The target is the minor capsid protein from *Ligilactobacillus*, possibly a single domain of it.

Target sequence: MATDLQAVLADNIQKELNISLVAGFLDPRKPNSIALTRLPGSHVVDEDYNGTQDVLYNFEITMQVASGDYSALKKAQEQLFVISDYLESITDLKEYDEKGQEVTKDFEFETLEVQSAPAELMADLKTVRCGLEIGVTVLKNRYKRSN

Starting minibinder, the first parent sequence: SRRKAVLKAALELFNTANRHLLKHPDASPEVQAMLQQVKSEAFELIEELKAMAAAGSNDASILDRIEDIIEKLQKILEEAEERLRNQ

Predicted structure:
């Protein structure tokens, strides 16, 4: 379940912004790569008496650059701001099959919240990691699940 | 900025109307139509605001018009929500 949403989110970002993104962890050997990582803490946050659930999933988008390379840091931050601006305005997340056709899921996108501005997350003598945190809330409809 | 605040308001309208449609599939046809109107018109506003952002525009007369439409849609949404509570 959570892995599917990670792939869906990555696909939507890559298609809309025409960028390459790794669903998983950064490869430190690939400069300017961007990773979308699932964070812990995903859970049902609400359920009504009709059985419709609000489910929150948490993600992080990160880039890694060399410490002291201020040009690379600036470019990484600019790219993260582009991603943040796109995410702040989306109204849907769509899933596509391998032929590029939209498919129906057993959940509906409700909202996405960018929970922080792009920021330095970690730095050591060799590298700086920048990123932003995202919460995605979906509705699950018990009565419209595929059988 | 004003454009971003207006975008947030339009998104709240869209998300709220969409959530009601998803959670109340048995709402009356009239209430469903009201919610669909809010959702559809809010979507159009969101697309216009995204185009403004891409152009770097903050045209005040356009934002004034969008805010007037948002106010109209808020009233429609409030009426739909009241009808949902009474059913």
């Amino acid at each position: 379940m959570a892995t599917d949403l990670q792939a869906v989110l990555a696909d939507n970002i890559q298609k809309e912004l025409n960028i390459s993104l790794v669903a998983g962890f950064l490869d430190p050997r690939k400069p300017n790569s961007i990773a979308l990582t699932r964070l812990p803490g995903s859970h049902v946050v609400d359920e009504d008496y009709n059985g419709t659930q609000d489910v929150l999933y948490n993600f992080e988008i990160t880039m890694q650059v060399a410490s002291g390379d201020y040009s690379a840091l600036k470019k990484a931050q600019e790219q993260l701001f582009v991603i943040s601006d796109y995410l702040e305005s989306i109204t849907d997340l769509k899933e596509y099959d391998e032929k590029g056709q939209e498919v129906t899921k057993d959940f509906e996108f409700e909202t996405l919240e960018v929970q922080s501005a792009p920021a330095e997350l970690m730095a050591d003598l060799k590298t700086v990691r920048c990123g932003l945190e995202i919460g995605v809330t979906v509705l699950k409809n018990r009565y419209k699940r595929s059988n | 900025s004003r454009r971003k605040a207006v975008l947030k308001a339009a998104l709240e309208l869209f998300n709220t109307a969409n959530r009601h449609l998803l959670k109340h599939p048995d709402a009356s046809p009239e209430v469903q139509a009201m919610l669909q109107q809010v959702k559809s018109e809010a979507f159009e506003l969101i697309e216009e605001l995204k185009a403004m952002a891409a152009a770097g525009s903050n045209d005040a007369s356009i934002l004034d018009r969008i805010e007037d439409i948002i106010e109209k849609l808020q009233k429609i949404l409030e009426e739909a929500e009241e009808r949902l509570r009474n059913q």

Every structure and every outcome described here was computed; nothing was measured at the bench.

Trial 1 made two substitutions on the binder's helix 2, F43→Y and I46→V. In the parent sequence both side chains packed against T91, in a loop of the target. Predicted affinity was essentially unchanged, so the parent stayed as it was. Y43 still packed on T91, while the smaller V46 made only marginal contact with S89 and T91. Probably the ring at 43 mattered more than its added hydroxyl, and the trimming at 46 cost little.

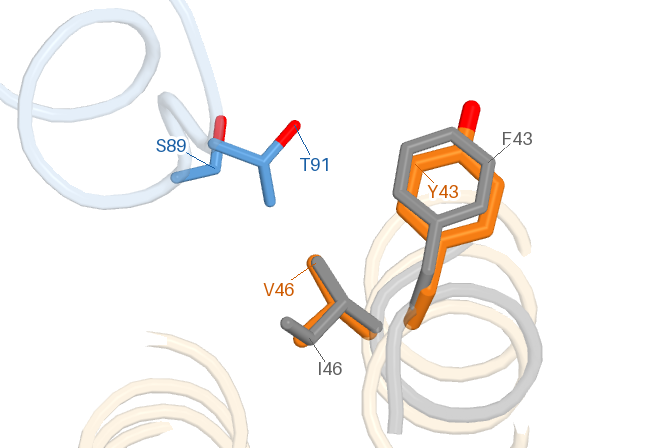
Close-up of F43→Y and I46→V near target residues S89 and T91, with the old side chains in gray, the new ones in orange and the target in blue. These views use one predicted model apiece and draw its polar contacts as dashes; the discussion ignores those that don't recur across predictions.

Trial 2 combined L22→A on helix 1 with K50→E on helix 2. L22 had packed on the target's E108 and L139, and K50 on its S89. The result was a far poorer predicted binder, and neither substitution was kept. The model gave no reliable placement, so there are no new contacts to read. A likely reason is that alanine was too small to fill the space of leucine, while E50 put a negative charge near the acidic residues D85 and E88.

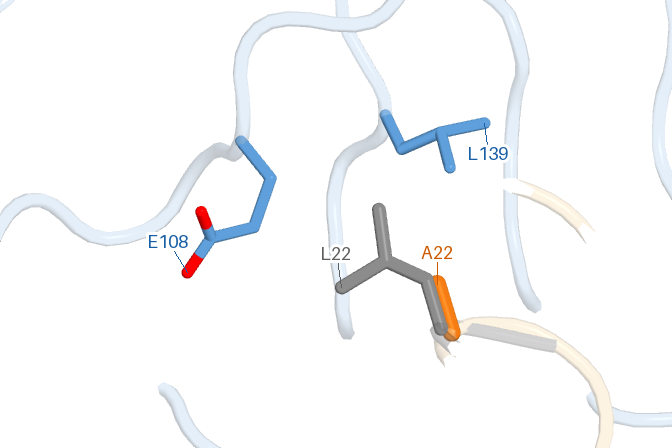
L22→A laid onto the parent's pose, with target residues E108 and L139.

Trial 3 changed R19→V on helix 1 and F43→D on helix 2. R19 had formed salt bridges with the target's D46, D54 and E110, and also packed on E110; F43 had packed on T91. Predicted affinity decreased sharply, and the parent was retained. With no trustworthy pose, the cause has to be inferred: valine cannot pair with acids, and D43 swapped an aromatic ring for a charge.

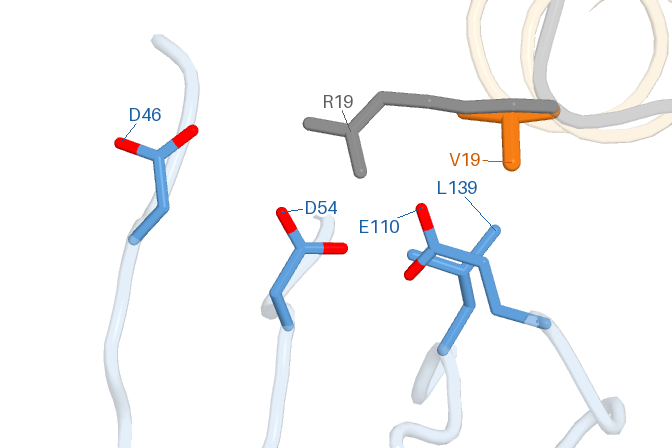
R19→V laid onto the parent's pose, with target residues D46, D54, E110 and L139.

Trial 4 substituted R19→M and K23→L on helix 1, plus K50→R on helix 2. R19 had its salt bridges to D46, D54 and E110, K23 had its own to D46 and D54, and K50 packed on S89. The modelled interaction got much weaker, and the parent was left alone. The binding pose was lost from the prediction. Two positive charges facing a cluster of target acids had gone at once, which probably outweighed the conservative change at 50.

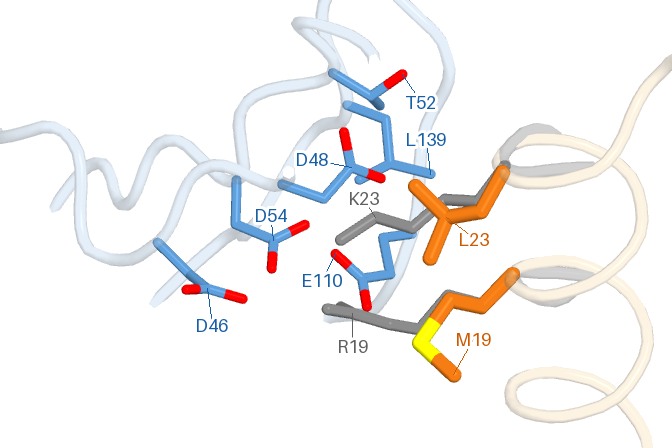
R19→M and K23→L laid onto the parent's pose, with target residues D46, D48, T52, D54, E110 and L139.

Trial 5 brought together N18→D and L22→F on helix 1 and K50→R on helix 2. N18 had only grazed the target's F109, L22 had packed on E108 and L139, and K50 on S89. This was a far poorer predicted binder, and the parent stood. No dependable contacts came out of the model. One plausible problem is D18, a negative charge placed close to E108, though the trial cannot separate it from the other two changes.

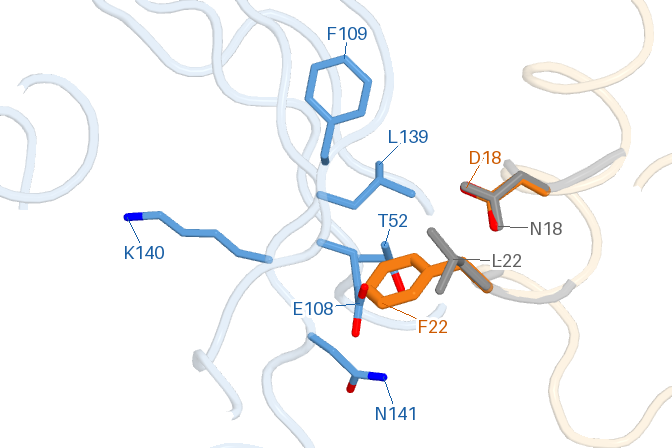
N18→D and L22→F laid onto the parent's pose, with target residues T52, E108, F109, L139, K140 and N141.

Trial 6 placed tryptophan at two helix 1 positions, N18→W and K23→W. N18 had its slight touch on F109, and K23 its salt bridges with D46 and D54. Predicted affinity dropped by a large margin, leaving the parent in place. The model could not settle on a pose. Tryptophan is bulky and uncharged, so the likely losses were room at 18 and charge pairing at 23.

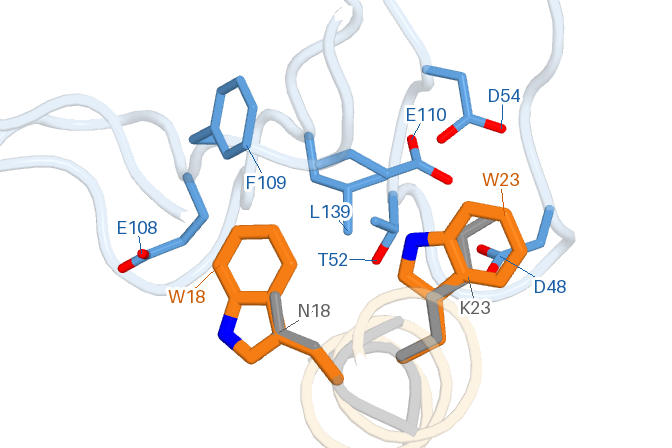
N18→W and K23→W laid onto the parent's pose, with target residues D48, T52, D54, E108, F109, E110 and L139.

Trial 7 joined F14→Y and K23→N on helix 1 to I46→N on helix 2. F14 and I46 had both packed on T91, and K23 had bridged D46 and D54. The modelled interaction became far weaker, and nothing was carried forward. Again the pose was unreliable. Asparagine is polar but uncharged, so it could not replace the lysine's salt bridges, and at 46 it removed a greasy contact.

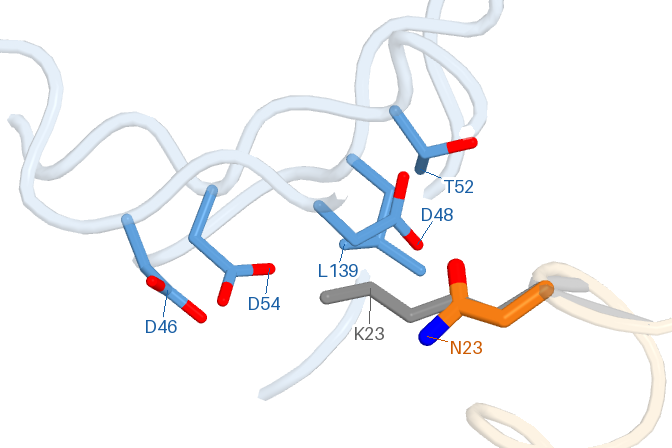
K23→N laid onto the parent's pose, with target residues D46, D48, T52, D54 and L139.

Trial 8 paired L22→V with K23→Q, neighbors on helix 1. L22 had packed on E108 and L139, and K23 had held its salt bridges to D46 and D54. The variant was a much poorer predicted binder, so the parent remained. Its position on the target was uncertain. Glutamine is similar in length to lysine but has no charge, which fits the idea that charge was what counted at 23; the shorter V22 may have contributed.

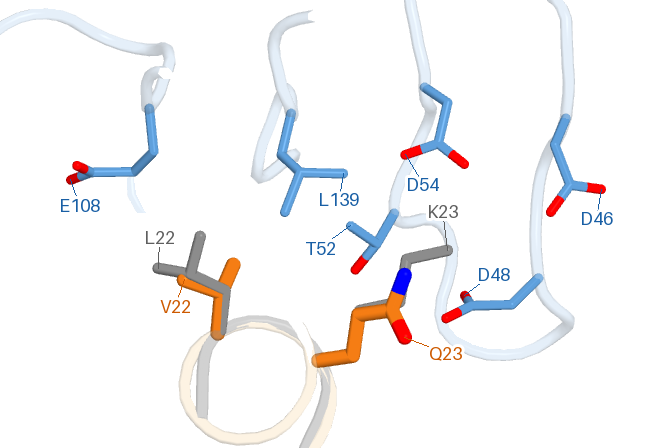
L22→V and K23→Q laid onto the parent's pose, with target residues D46, D48, T52, D54, E108 and L139.

Trial 9 set L11→E on helix 1 beside F43→Y on helix 2. L11 had packed on the target's S89, and F43 on T91. Predicted affinity decreased heavily, and the parent was unchanged. No firm pose was found. Since F43→Y had been tolerated in trial 1, suspicion falls on E11, a negative charge in place of a hydrophobic side chain near the target's E88.

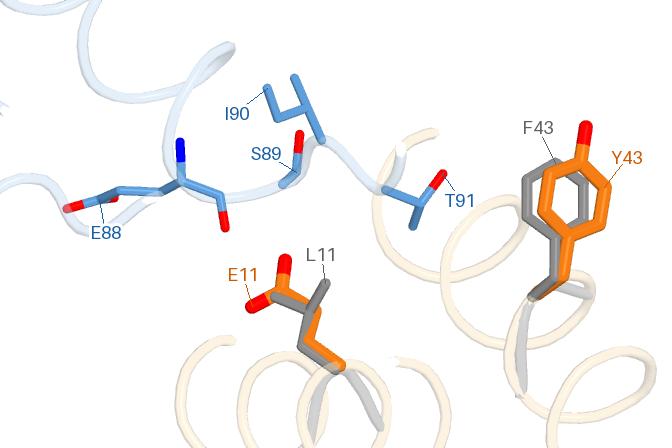
L11→E and F43→Y laid onto the parent's pose, with target residues E88, S89, I90 and T91.

Trial 10 combined N18→K and L22→Y on helix 1 with D26→G in the loop that follows. N18 had barely met F109, L22 had packed on E108 and L139, and D26 had no lasting contact with the target. Predicted affinity increased clearly, and all three substitutions passed into the new parent sequence. The K18 side chain formed a salt bridge with E108, packed on it, and hydrogen-bonded to the backbone of T91 and F109. Y22 kept the contacts of leucine and added T52. The gain plausibly came from the new charge pairing and the larger aromatic surface, but the trial does not divide the credit, and G26 still touched nothing.

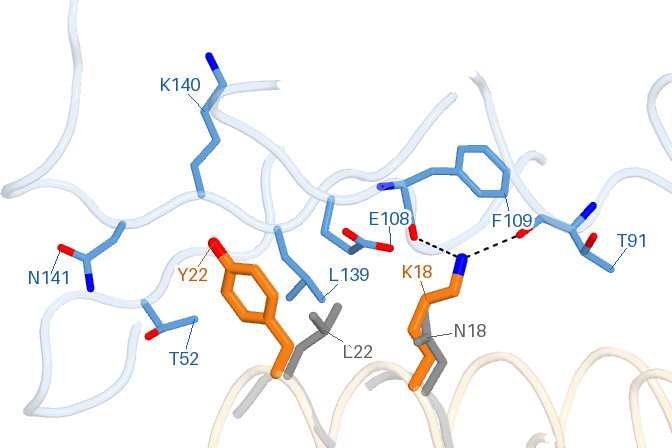
N18→K and L22→Y with target residues T52, T91, E108, F109, L139, K140 and N141.

Trial 11 tested K4→L and L11→H, both on helix 1. K4 had a salt bridge with the target's D85, and L11 packed on S89. The outcome was a far poorer predicted binder, and the parent kept its place. The model offered no credible pose. Probably the loss of positive charge opposite D85 hurt, as did a more polar side chain at 11.

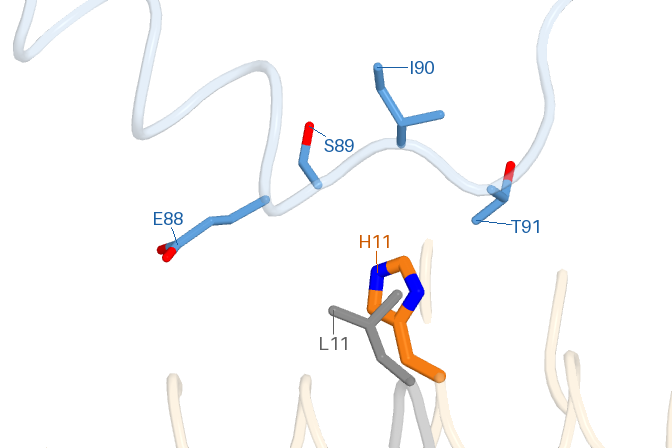
L11→H with target residues E88, S89, I90 and T91.

Trial 12 changed three helix 1 residues: K4→E, L11→M and Y22→L, the last restoring the starting residue. K4 had bridged D85, L11 had packed on S89, and Y22 on T52, E108 and L139. The modelled interaction got far weaker, and the parent was kept. Here the contacts were readable. E4 had no stable partner, M11 reached S89 and T91, L22 lost T52, and K18 lost its salt bridge and packing with E108, while K50 gained a hydrogen bond to the backbone of S89. Like charges at E4 and D85 are a reasonable suspect.

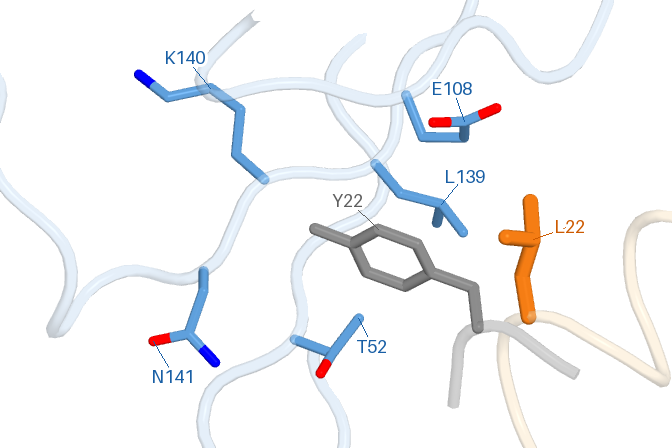
Y22→L with target residues T52, E108, L139, K140 and N141.

Trial 13 introduced K18→N and Y22→A on helix 1 and K50→M on helix 2. K18 had its contacts with E108, T91 and F109, Y22 its packing on T52, E108 and L139, and K50 its packing on S89. Predicted affinity fell steeply, and the parent persisted. The pose dissolved into uncertainty. The likely cause was the combined loss of a charge at 18 and an aromatic ring at 22.

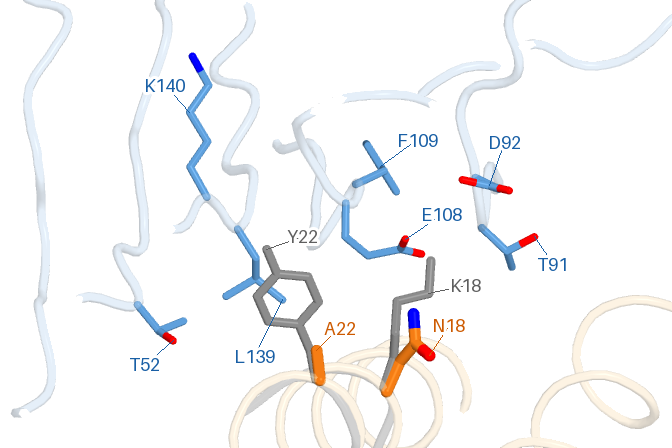
K18→N and Y22→A laid onto the parent's pose, with target residues T52, T91, D92, E108, F109, L139 and K140.

Trial 14 tried K18→Q and Y22→W. The parent's K18 had bridged E108 and hydrogen-bonded to the backbone of T91 and F109; Y22 had packed on T52, E108 and L139. This was a much poorer predicted binder, and the parent held. Q18 kept only the hydrogen bond to the backbone of F109, and W22 kept E108 and L139 but not T52. Uncharged glutamine could not form the salt bridge, which probably mattered.

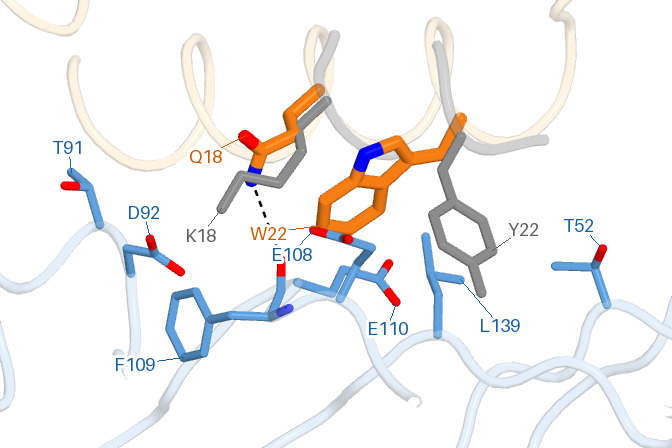
K18→Q and Y22→W with target residues T52, T91, D92, E108, F109, E110 and L139.

Trial 15 made N15→S on helix 1 and A60→V on helix 3. N15 had hydrogen-bonded to the target's T111, and A60 had no steady contact with the target. The variant was a better predicted binder, and both substitutions entered the parent sequence. S15 made only light contact with E110 and T111, and V60 touched nothing on the target. The contacts do not explain this gain.

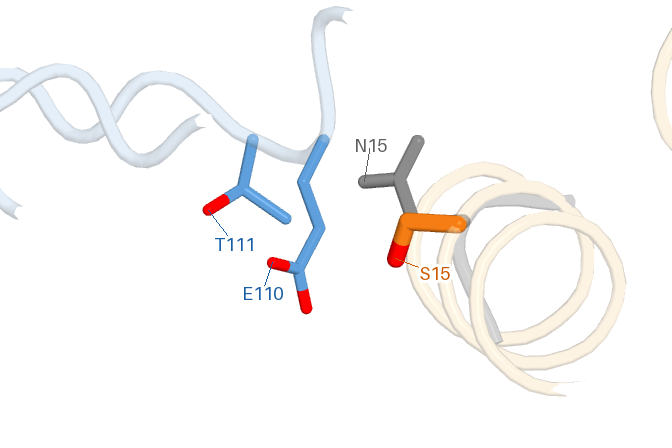
N15→S with target residues E110 and T111.

Trial 16 altered K4→R, L7→F and L11→F along helix 1. K4 had bridged D85, L7 had just brushed E88 and S89, and L11 had packed on S89. Predicted affinity decreased greatly, and the parent was not replaced. R4 paired with E88 instead of D85, F7 packed on S89, F11 packed on I90 and T91, and K50 gained a hydrogen bond to the backbone of S89. These contacts look respectable, so they do not account for the drop.

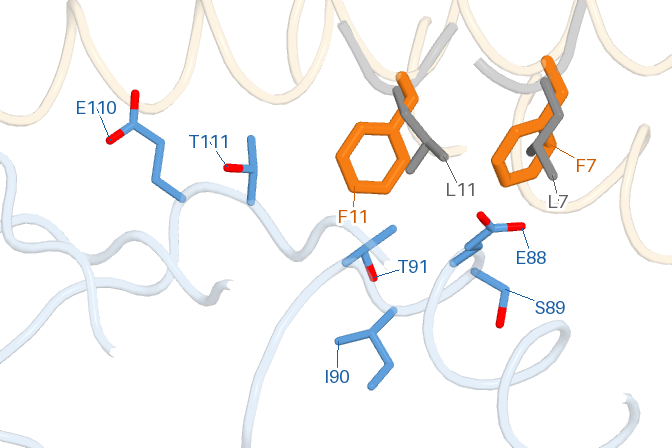
L7→F and L11→F with target residues E88, S89, I90, T91, E110 and T111.

Trial 17 replaced R19→M and K23→Y on helix 1 and F43→M on helix 2. In this parent R19 bridged E110 and packed on E110 and L139, K23 bridged D46 and D54 and packed on T52, and F43 packed on T91. The modelled interaction was far weaker, and the parent was retained. No pose could be trusted. Losing both positive charges beside the acids is the simplest explanation.

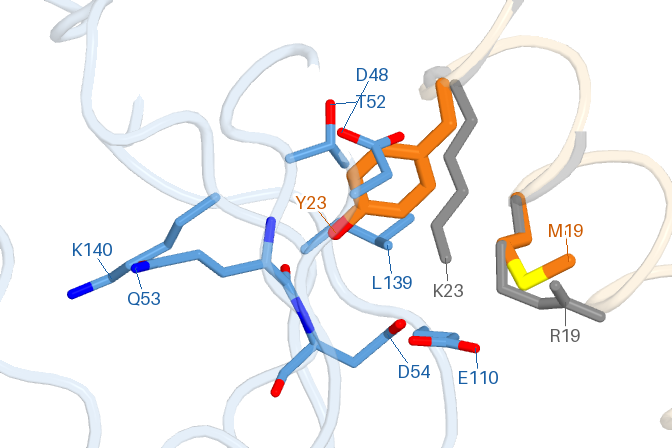
R19→M and K23→Y laid onto the parent's pose, with target residues D48, T52, Q53, D54, E110, L139 and K140.

The best design overall was the one from trial 15, carrying N15→S, N18→K, L22→Y, D26→G and A60→V. It was a far better predicted binder than the starting sequence, with a confidently modelled interface.

Final sequence: SRRKAVLKAALELFSTAKRHLYKHPGASPEVQAMLQQVKSEAFELIEELKAMAAAGSNDVSILDRIEDIIEKLQKILEEAEERLRNQ

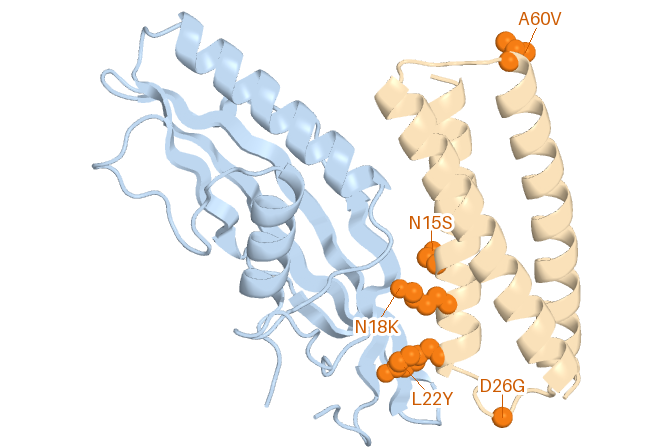
The whole final complex, with the target in pale blue, the binder in pale orange and the side chains that differ from the start as orange spheres.

What does this target want from a binder? The predictions favor positive charge along helix 1, facing the target's acids: K4 near D85, K18 at E108, R19 at E110, and K23 at D46 and D54. Every uncharged replacement tried at 19 or 23 came with a large predicted loss, though always alongside other changes. At 4, even arginine was part of a failed combination, so lysine is the safer choice.

Position 22 favors tyrosine, which in the final model packs on T52, E108, L139 and K140 and hydrogen-bonds to the backbone of N141. Alanine, valine, phenylalanine and tryptophan all appeared in much weaker variants, again never alone. Around S89 and T91, the predictions favor hydrophobic side chains: leucine at 11, phenylalanine at 14 and 43, and isoleucine at 46. Tyrosine at 43 with valine at 46 was tolerated. K50 is best left alone, since even arginine there featured only in losing combinations.

Avoid acidic residues on this face, and avoid trading its lysines and arginine for neutral side chains. The benefit of the changes at 15, 26 and 60 remains unexplained by contacts, so treat those as observations rather than rules.